Changing a minibinder against the ribosomal silencing factor RsfS

The target is the ribosomal silencing factor RsfS from Peptoclostridium.

Target sequence: MNDEIRSLVKTIYESIDDKLGEDIKILNLSGLSPIADYFVIATAGSDRQAKAIVKEIEDNLAKRGVFARGREGLASAAWILLDFGDIIVHIFKGEERKFYDLERIWKDAKDEKIENL

Starting binder sequence: QSSSFRAARERERLKKKLAIAAYLLKKVARFFGGSDPDDPIIKASYDMLLELYNEALEALRKLR

Co-folded model of the target and the binder:
Amino acid sequence: MNDEIRSLVKTIYESIDDKLGEDIKILNLSGLSPIADYFVIATAGSDRQAKAIVKEIEDNLAKRGVFARGREGLASAAWILLDFGDIIVHIFKGEERKFYDLERIWKDAKDEKIENL
Amino acid sequence: QSSSFRAARERERLKKKLAIAAYLLKKVARFFGGSDPDDPIIKASYDMLLELYNEALEALRKLR
Repeated sequence: MNDEIRSLVKTIYESIDDKLGEDIKILNLSGLSPIADYFVIATAGSDRQAKAIVKEIEDNLAKRGVFARGREGLASAAWILLDFGDIIVHIFKGEERKFYDLERIWKDAKDEKIENL
Repeated sequence: QSSSFRAARERERLKKKLAIAAYLLKKVARFFGGSDPDDPIIKASYDMLLELYNEALEALRKLR
């Protein structure tokens, strides 16, 4: 069960990395919030790249029978949210990541390293 | 003109913050009716996200 979720996080990470997403951070929310087990956060350099990252994530998770339960921000790529249930993905364009400051809110979350997944 | 464009862009940024905060608030709210409705982790998560929402709402009001 936890192994499947961690495997999905790894797939998401690799999907982002394959599309040259930057500053990929994996936050472990265990003990801090019931909204998800993990946040995966990354930066895209442009609207086009952000949308390409989203498509790659969704395509690769669909191959495993996993689909987003909710999406926000797709029309403008400044902050895109994909909700896969136990994993929520946040894609920010450029400097929007600093402006929205999502990571400050979750400063107590463990920054999970990809090699530990 | 340039201040008008900057204000419009800032308004859209704040509206997006509201939408995402609202999404997360709705998601955490589903846990209040669970087996432990007074769970302090649920309440803290909700209060933190509500603060995010209200921050954006106040900024949007000031921006007009």

All structures and outcomes here are computed predictions, and none has been tested by experiment.

The first design makes the change Y23L in the binder's first helix. Tyr23 lies against the target's Gly70, Glu72, Leu81 and Asp83 and hydrogen-bonds to Asp83. Relative to the running best, here the starting binder, Y23L greatly weakens the predicted association. The binder can no longer be placed reliably, probably because leucine offers neither the broad ring nor the hydroxyl.

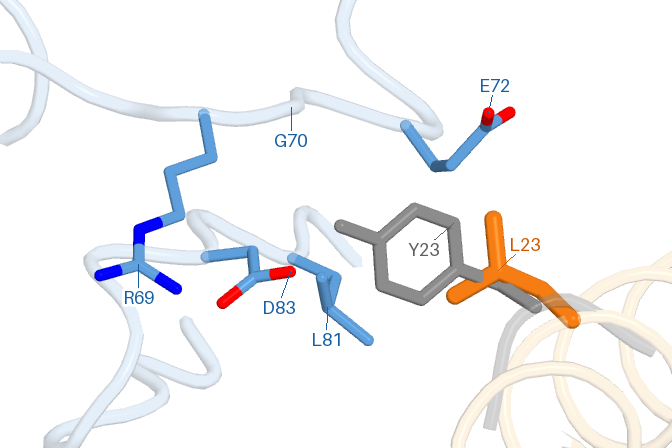
Y23L beside target Gly70, Glu72, Leu81 and Asp83, with the old side chain gray, the new one orange and target residues blue. Dashes in these pictures mark polar contacts in a single prediction; a bond that most other predictions lack is treated as absent in the text.

The next design combines E10G, L14Y and I20F. Binder Glu10 rests on target Phe99, Leu14 grazes that same ring, and Ile20 meets target Trp79. The set is predicted to underperform the running best. Its pose is uncertain; glycine may loosen the helix, or the new rings may fit poorly.

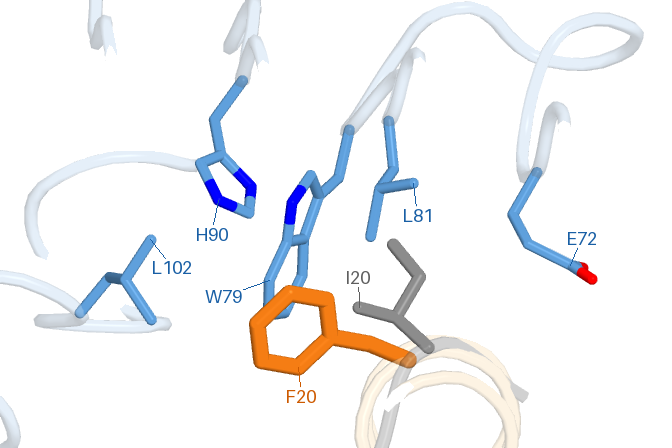
I20F near target Glu72, Trp79 and Leu81.

A19Q and I41Q come next. Binder Ala19 just reaches target Glu72, while Ile41, in the second helix, lies along the target's Gly31, Leu32 and Ser33. Should both be adopted, the target is expected to be held much more tightly. Gln19 makes no lasting contact, Gln41 keeps Gly31 and Leu32, and binder Arg9 gains a salt bridge to target Glu96. An amide may suit the loop's backbone better than isoleucine does, though neither change is tested alone. Both are carried forward.

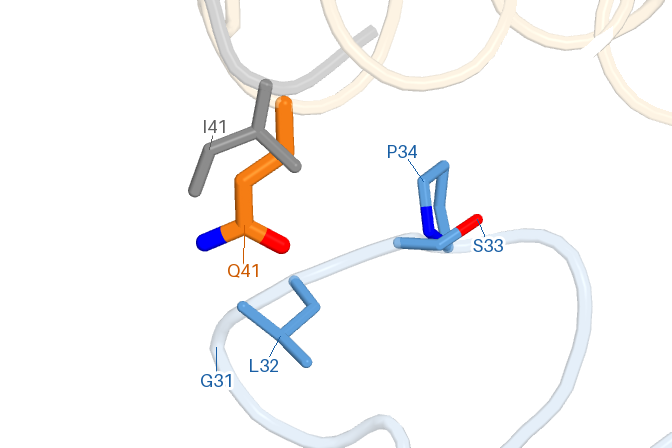
I41Q beside target Gly31, Leu32 and Ser33.

Another design makes R13K, I20Q and E55V. Binder Arg13 forms salt bridges with target Glu95 and Glu96, touches Phe99 and Tyr100, and has a backbone hydrogen bond to Tyr100. Ile20 meets target Trp79, and Glu55 pairs with target Arg104. The changes leave the modelled hold far looser than the running best's. No dependable pose emerges. Lysine keeps arginine's charge but not its flat hydrogen-bonding group, glutamine puts polarity against a ring, and valine cannot form a salt bridge; any could contribute.

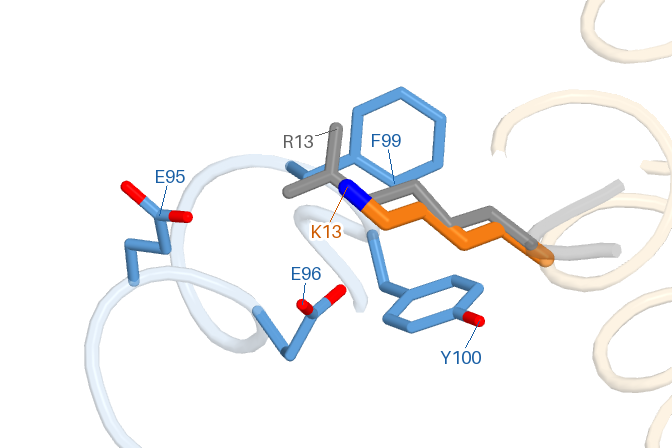
R13K, laid onto the earlier design's pose, near target Glu95, Glu96, Phe99 and Tyr100.

K17L, Y23R and L24M follow. Binder Lys17 touches target Tyr100 near the like-charged Arg104, Tyr23 bonds to target Asp83, and Leu24 contacts target Leu81. Predicted binding after these changes is much weaker, and the binder's placement is unresolved. Losing Tyr23 is the natural suspect, since replacing it alone was costly.

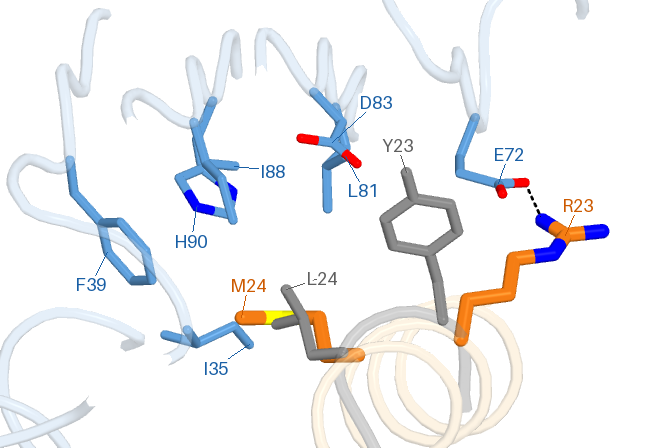
Y23R and L24M near target Glu72, Leu81 and Asp83.

The next changes are F31A, I42V and M48I. Binder Phe31 covers target Pro34, Ile42 brushes it, and Met48 meets target Trp106. Relative to the running best, they weaken the predicted association. Ala31 and Val42 only skim Pro34, and binder Ser45 loses its hydrogen bond to the backbone of target Leu32. Ile48 reaches target Ile105 and Trp106, which apparently does not compensate.

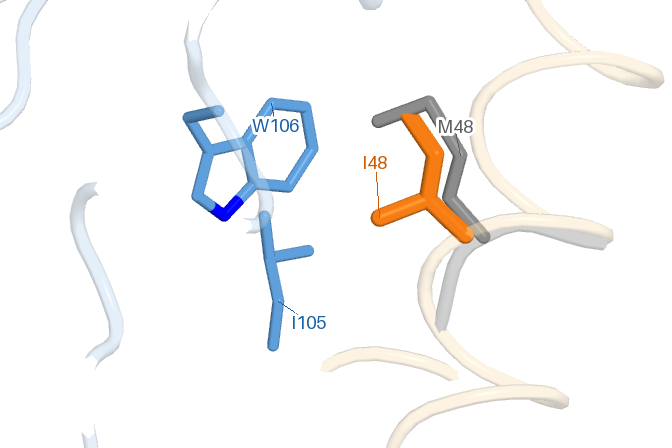
M48I beside target Ile105 and Trp106.

K16I changes a binder lysine that touches target Gly73 and Tyr100 and hydrogen-bonds to Ser76. This design is predicted to outperform the running best. Ile16 makes only light contact with target Ser76, Ala78, Trp79 and Tyr100, so the contacts do not readily explain the gain. A nonpolar side chain may simply cost less to shield from water beside these rings. K16I is kept.

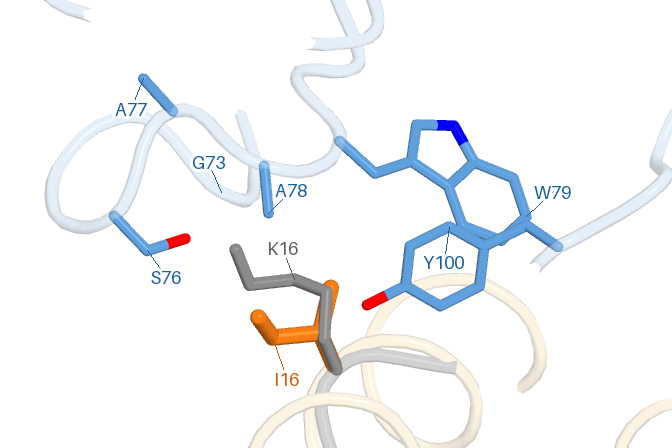
K16I among target Ser76, Ala78, Trp79 and Tyr100.

K27P and Q41A are tried together. Binder Lys27 forms a salt bridge with target Asp83, hydrogen-bonds to the backbones of Ile35 and Gly85, and touches Ile88. Gln41 now bonds to the backbone of target Gly31. Should the pair be adopted, the target is expected to be held much more weakly. Pro27 has no stable contact and Ala41 hardly reaches the loop. Both lose their polar links, and proline probably also distorts the helix.

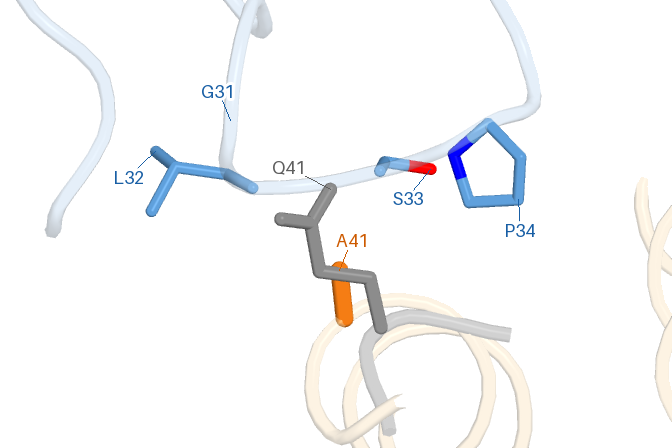
Q41A beside target Gly31, Leu32, Ser33 and Pro34.

F31A and M48I return without I42V. Binder Phe31 sits on target Pro34, and Met48 on target Ile105 and Trp106. The pair leaves the modelled hold looser than the running best's. Both new residues keep those partners, but binder Ser45 again loses its bond to target Leu32. Smaller or stiffer side chains may seat this end of the binder less well.

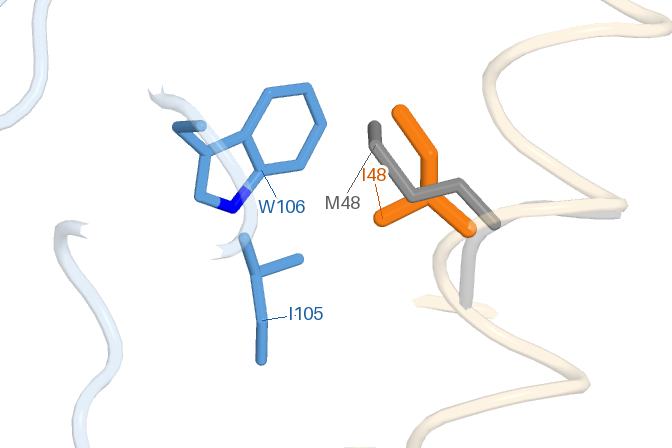
M48I against target Ile105 and Trp106.

Y23F and L24E alter binder Tyr23, bonded to target Asp83, and Leu24, which rests on target Leu81. Computed binding afterwards is much weaker, with no trustworthy pose. Phenylalanine lacks the hydroxyl, and glutamate brings charge to a nonpolar contact on an already acidic target, so either could be responsible.

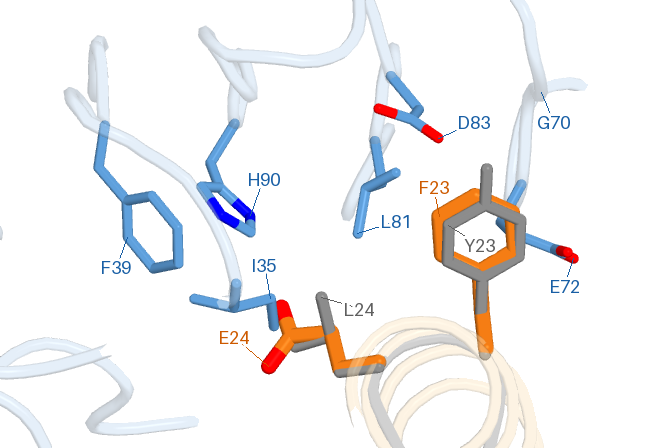
Y23F and L24E near target Glu72, Leu81 and Asp83.

Next are R13A, I20P and Q41E. Binder Arg13 engages target Glu96, Phe99 and Tyr100; Ile20 touches target Trp79 and Leu81; and Gln41 bonds to target Gly31. Relative to the running best, the changes sharply weaken the predicted association. The binder finds no definite position, plausibly because a salt bridge disappears, proline interrupts the helix, and glutamate cannot donate a hydrogen bond as glutamine can.

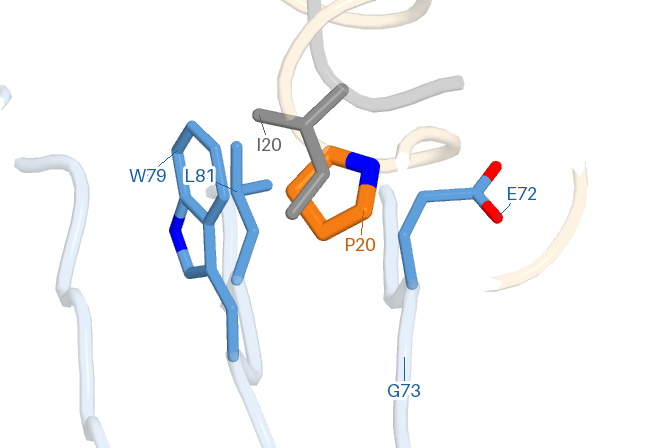
I20P near target Trp79 and Leu81.

E10K, I20V and Y23T change the binder's contacts with target Phe99, with Trp79 and Leu81, and with the patch around Asp83, respectively. The set is predicted to fall short of the running best. Lys10 has no consistent partner, Val20 keeps only Trp79, and Thr23 reaches only Glu72, with a hydrogen bond. The shorter side chains at 20 and 23 likely leave target Leu81 poorly covered.

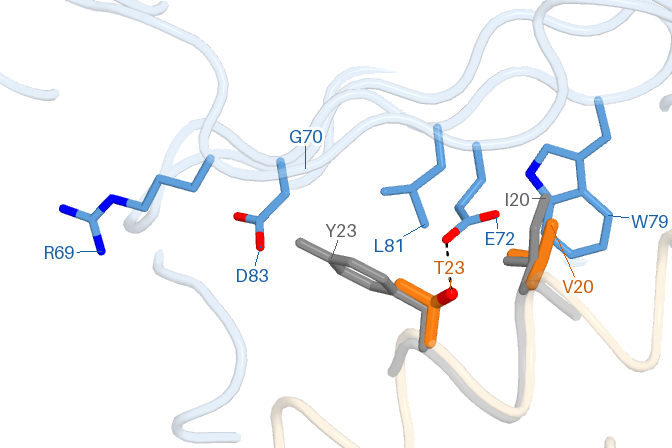
Y23T and I20V near target Glu72, Trp79, Leu81 and Asp83.

Another design makes E10Q, L24Y and L52V. Binder Glu10 touches target Phe99, Leu24 meets target Leu81, and Leu52 brushes target Ile105. Should these be adopted, the target is expected to be held more weakly. Gln10 and Val52 keep their partners, and Tyr24 adds target Ile35, Phe39 and a hydrogen bond to His90. Yet binder Ser45 loses its bond to target Leu32, so the larger ring may shift the binder. More contacts need not mean a better fit.

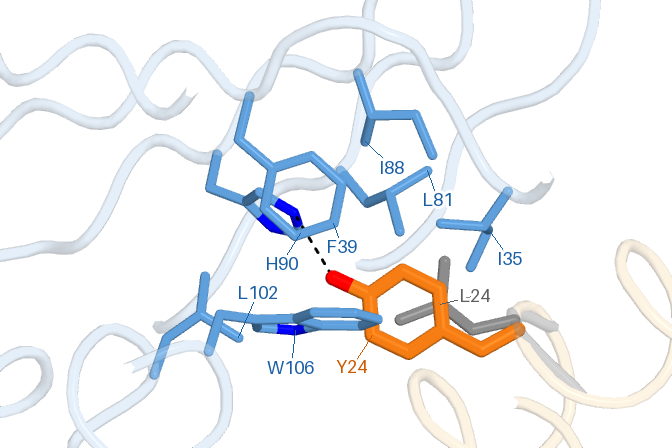
L24Y among target Ile35, Phe39, Leu81 and His90.

R13Y, L14I and Y23F replace binder Arg13, paired with target Glu96; Leu14, at the edge of target Phe99; and Tyr23, bonded to target Asp83. They leave the modelled hold far looser than the running best's. Tyr13 trades the salt bridge for a hydrogen bond, Ile14 rests on Phe99, and Phe23 loses target Gly70 and the bond to Asp83. Ser45's bond to target Leu32 also goes. The lost polar links probably outweigh the packing that remains.

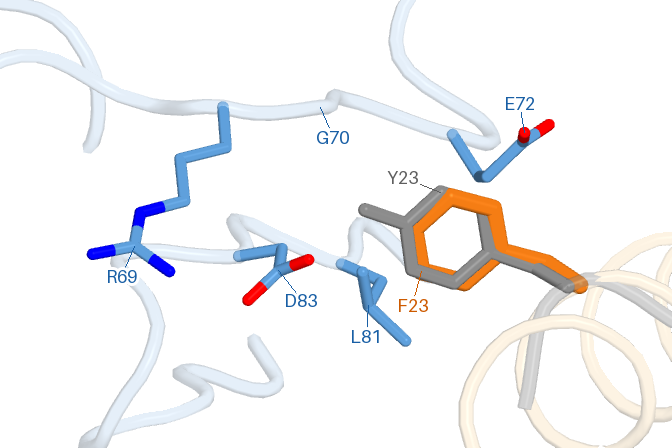
Y23F beside target Gly70, Glu72, Leu81 and Asp83.

E51N changes binder Glu51, which has no regular contact with the target. Predicted binding after the change is weaker. Asn51 makes none either, so contacts offer no explanation; asparagine's poorer tendency to form helices is one possibility.

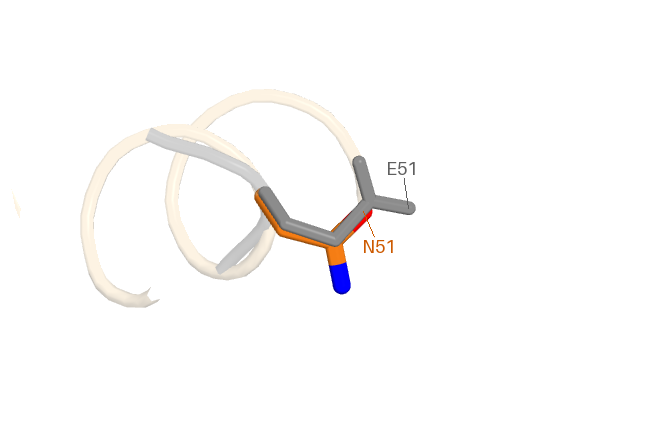
E51N, with no target residue close enough to be drawn.

F5E, K17Q and I20M come together. Binder Phe5 has no settled target contact, Lys17 touches target Tyr100, and Ile20 meets target Trp79 and Leu81. Relative to the running best, the changes strengthen the predicted association. Glu5 stays clear, Gln17 keeps Tyr100, and Met20 adds target Glu72, while binder Leu14 and Ile16 settle onto target Phe99 and Trp79. Flexible methionine may fit this surface better, and glutamine removes a positive charge near target Arg104, but the credit cannot be divided. All three are carried forward.

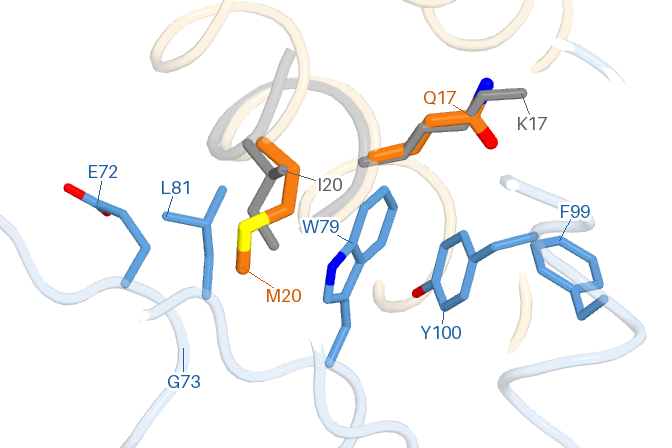
I20M and K17Q near target Glu72, Trp79, Leu81 and Tyr100.

Q19W and F31Y change binder Gln19, now hydrogen-bonded to target Glu72, and Phe31, which covers target Pro34. The pair is predicted to underperform the running best. Trp19 keeps the bond and Tyr31 adds one to Pro34's backbone, but binder Tyr23 loses target Gly70. The extra bulk may nudge that tyrosine from its seat.

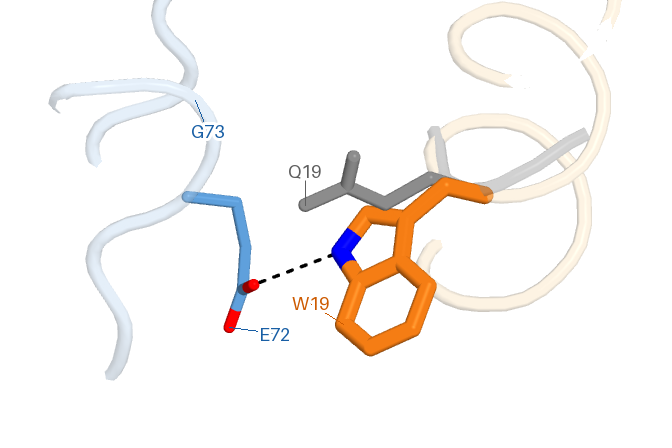
Q19W beside target Glu72 and Gly73.

Q19E, M20W and Q41R alter binder Gln19, bonded to target Glu72; Met20, against target Glu72, Trp79 and Leu81; and Gln41, bonded to target Gly31. Should they be adopted, the target is expected to be held far more weakly. Glu19 faces Glu72's like charge, Trp20 reaches target His90 and Leu102, and Arg41 lacks the Gly31 bond. Binder Leu14, Ser45 and Glu55 lose their links to target Phe99, Leu32 and Arg104, suggesting that repulsion or crowding displaces the binder.

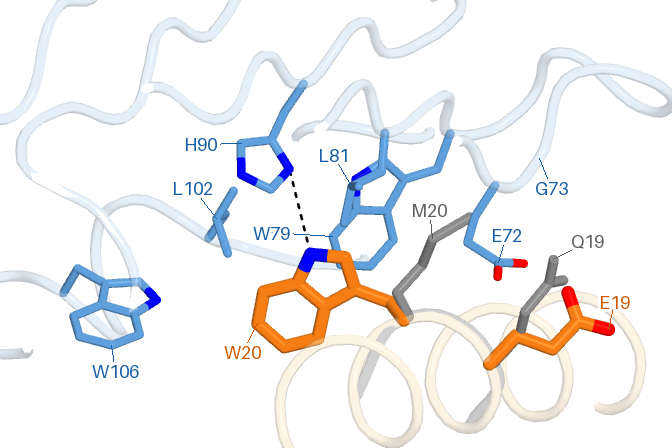
M20W and Q19E near target Glu72, Trp79, Leu81 and His90.

The best design overall carries F5E, K16I, K17Q, A19Q, I20M and I41Q. Its interface is modelled with confidence, and it is predicted to bind much better than the starting binder.

Final binder sequence: QSSSERAARERERLKIQLQMAAYLLKKVARFFGGSDPDDPQIKASYDMLLELYNEALEALRKLR

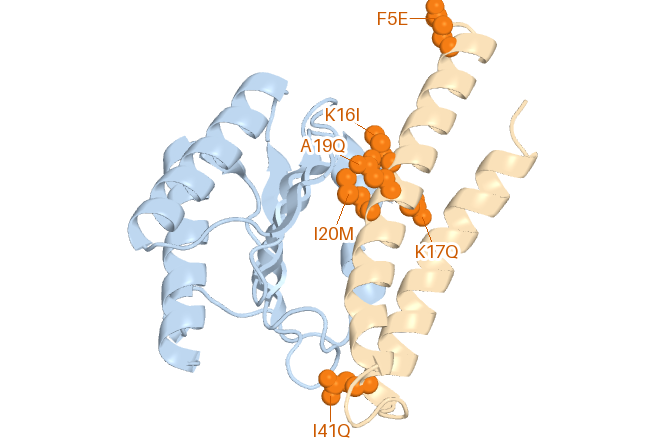
The whole final complex, with the target pale blue, the binder pale orange and the side chains that differ from the start as orange spheres.

The predictions favor a first helix with tyrosine at binder position 23 and lysine at 27, both engaging target Asp83, and arginine at 13 against target Glu96, Phe99 and Tyr100. Every design replacing one of these fares worse, although only Tyr23 is changed alone. Around target Trp79, Leu81 and Tyr100, they favor medium-sized nonpolar side chains: Ile16, Met20 and Leu24. Neutral glutamines at binder positions 17, 19 and 41 appear to suit target Tyr100, Glu72 and Gly31. Elsewhere, the favored design keeps binder Phe31 over target Pro34, Ser45 bonded to target Leu32 and Ser33, Met48 and Leu52 against target Trp106 and Ile105, and Glu55 paired with target Arg104.

Largely from combined changes, the predictions argue against prolines in the first helix, large rings at binder positions 19, 20 and 24, and acidic side chains facing target Glu72 or Leu81. They also caution against gaining contacts at the expense of existing hydrogen bonds and salt bridges.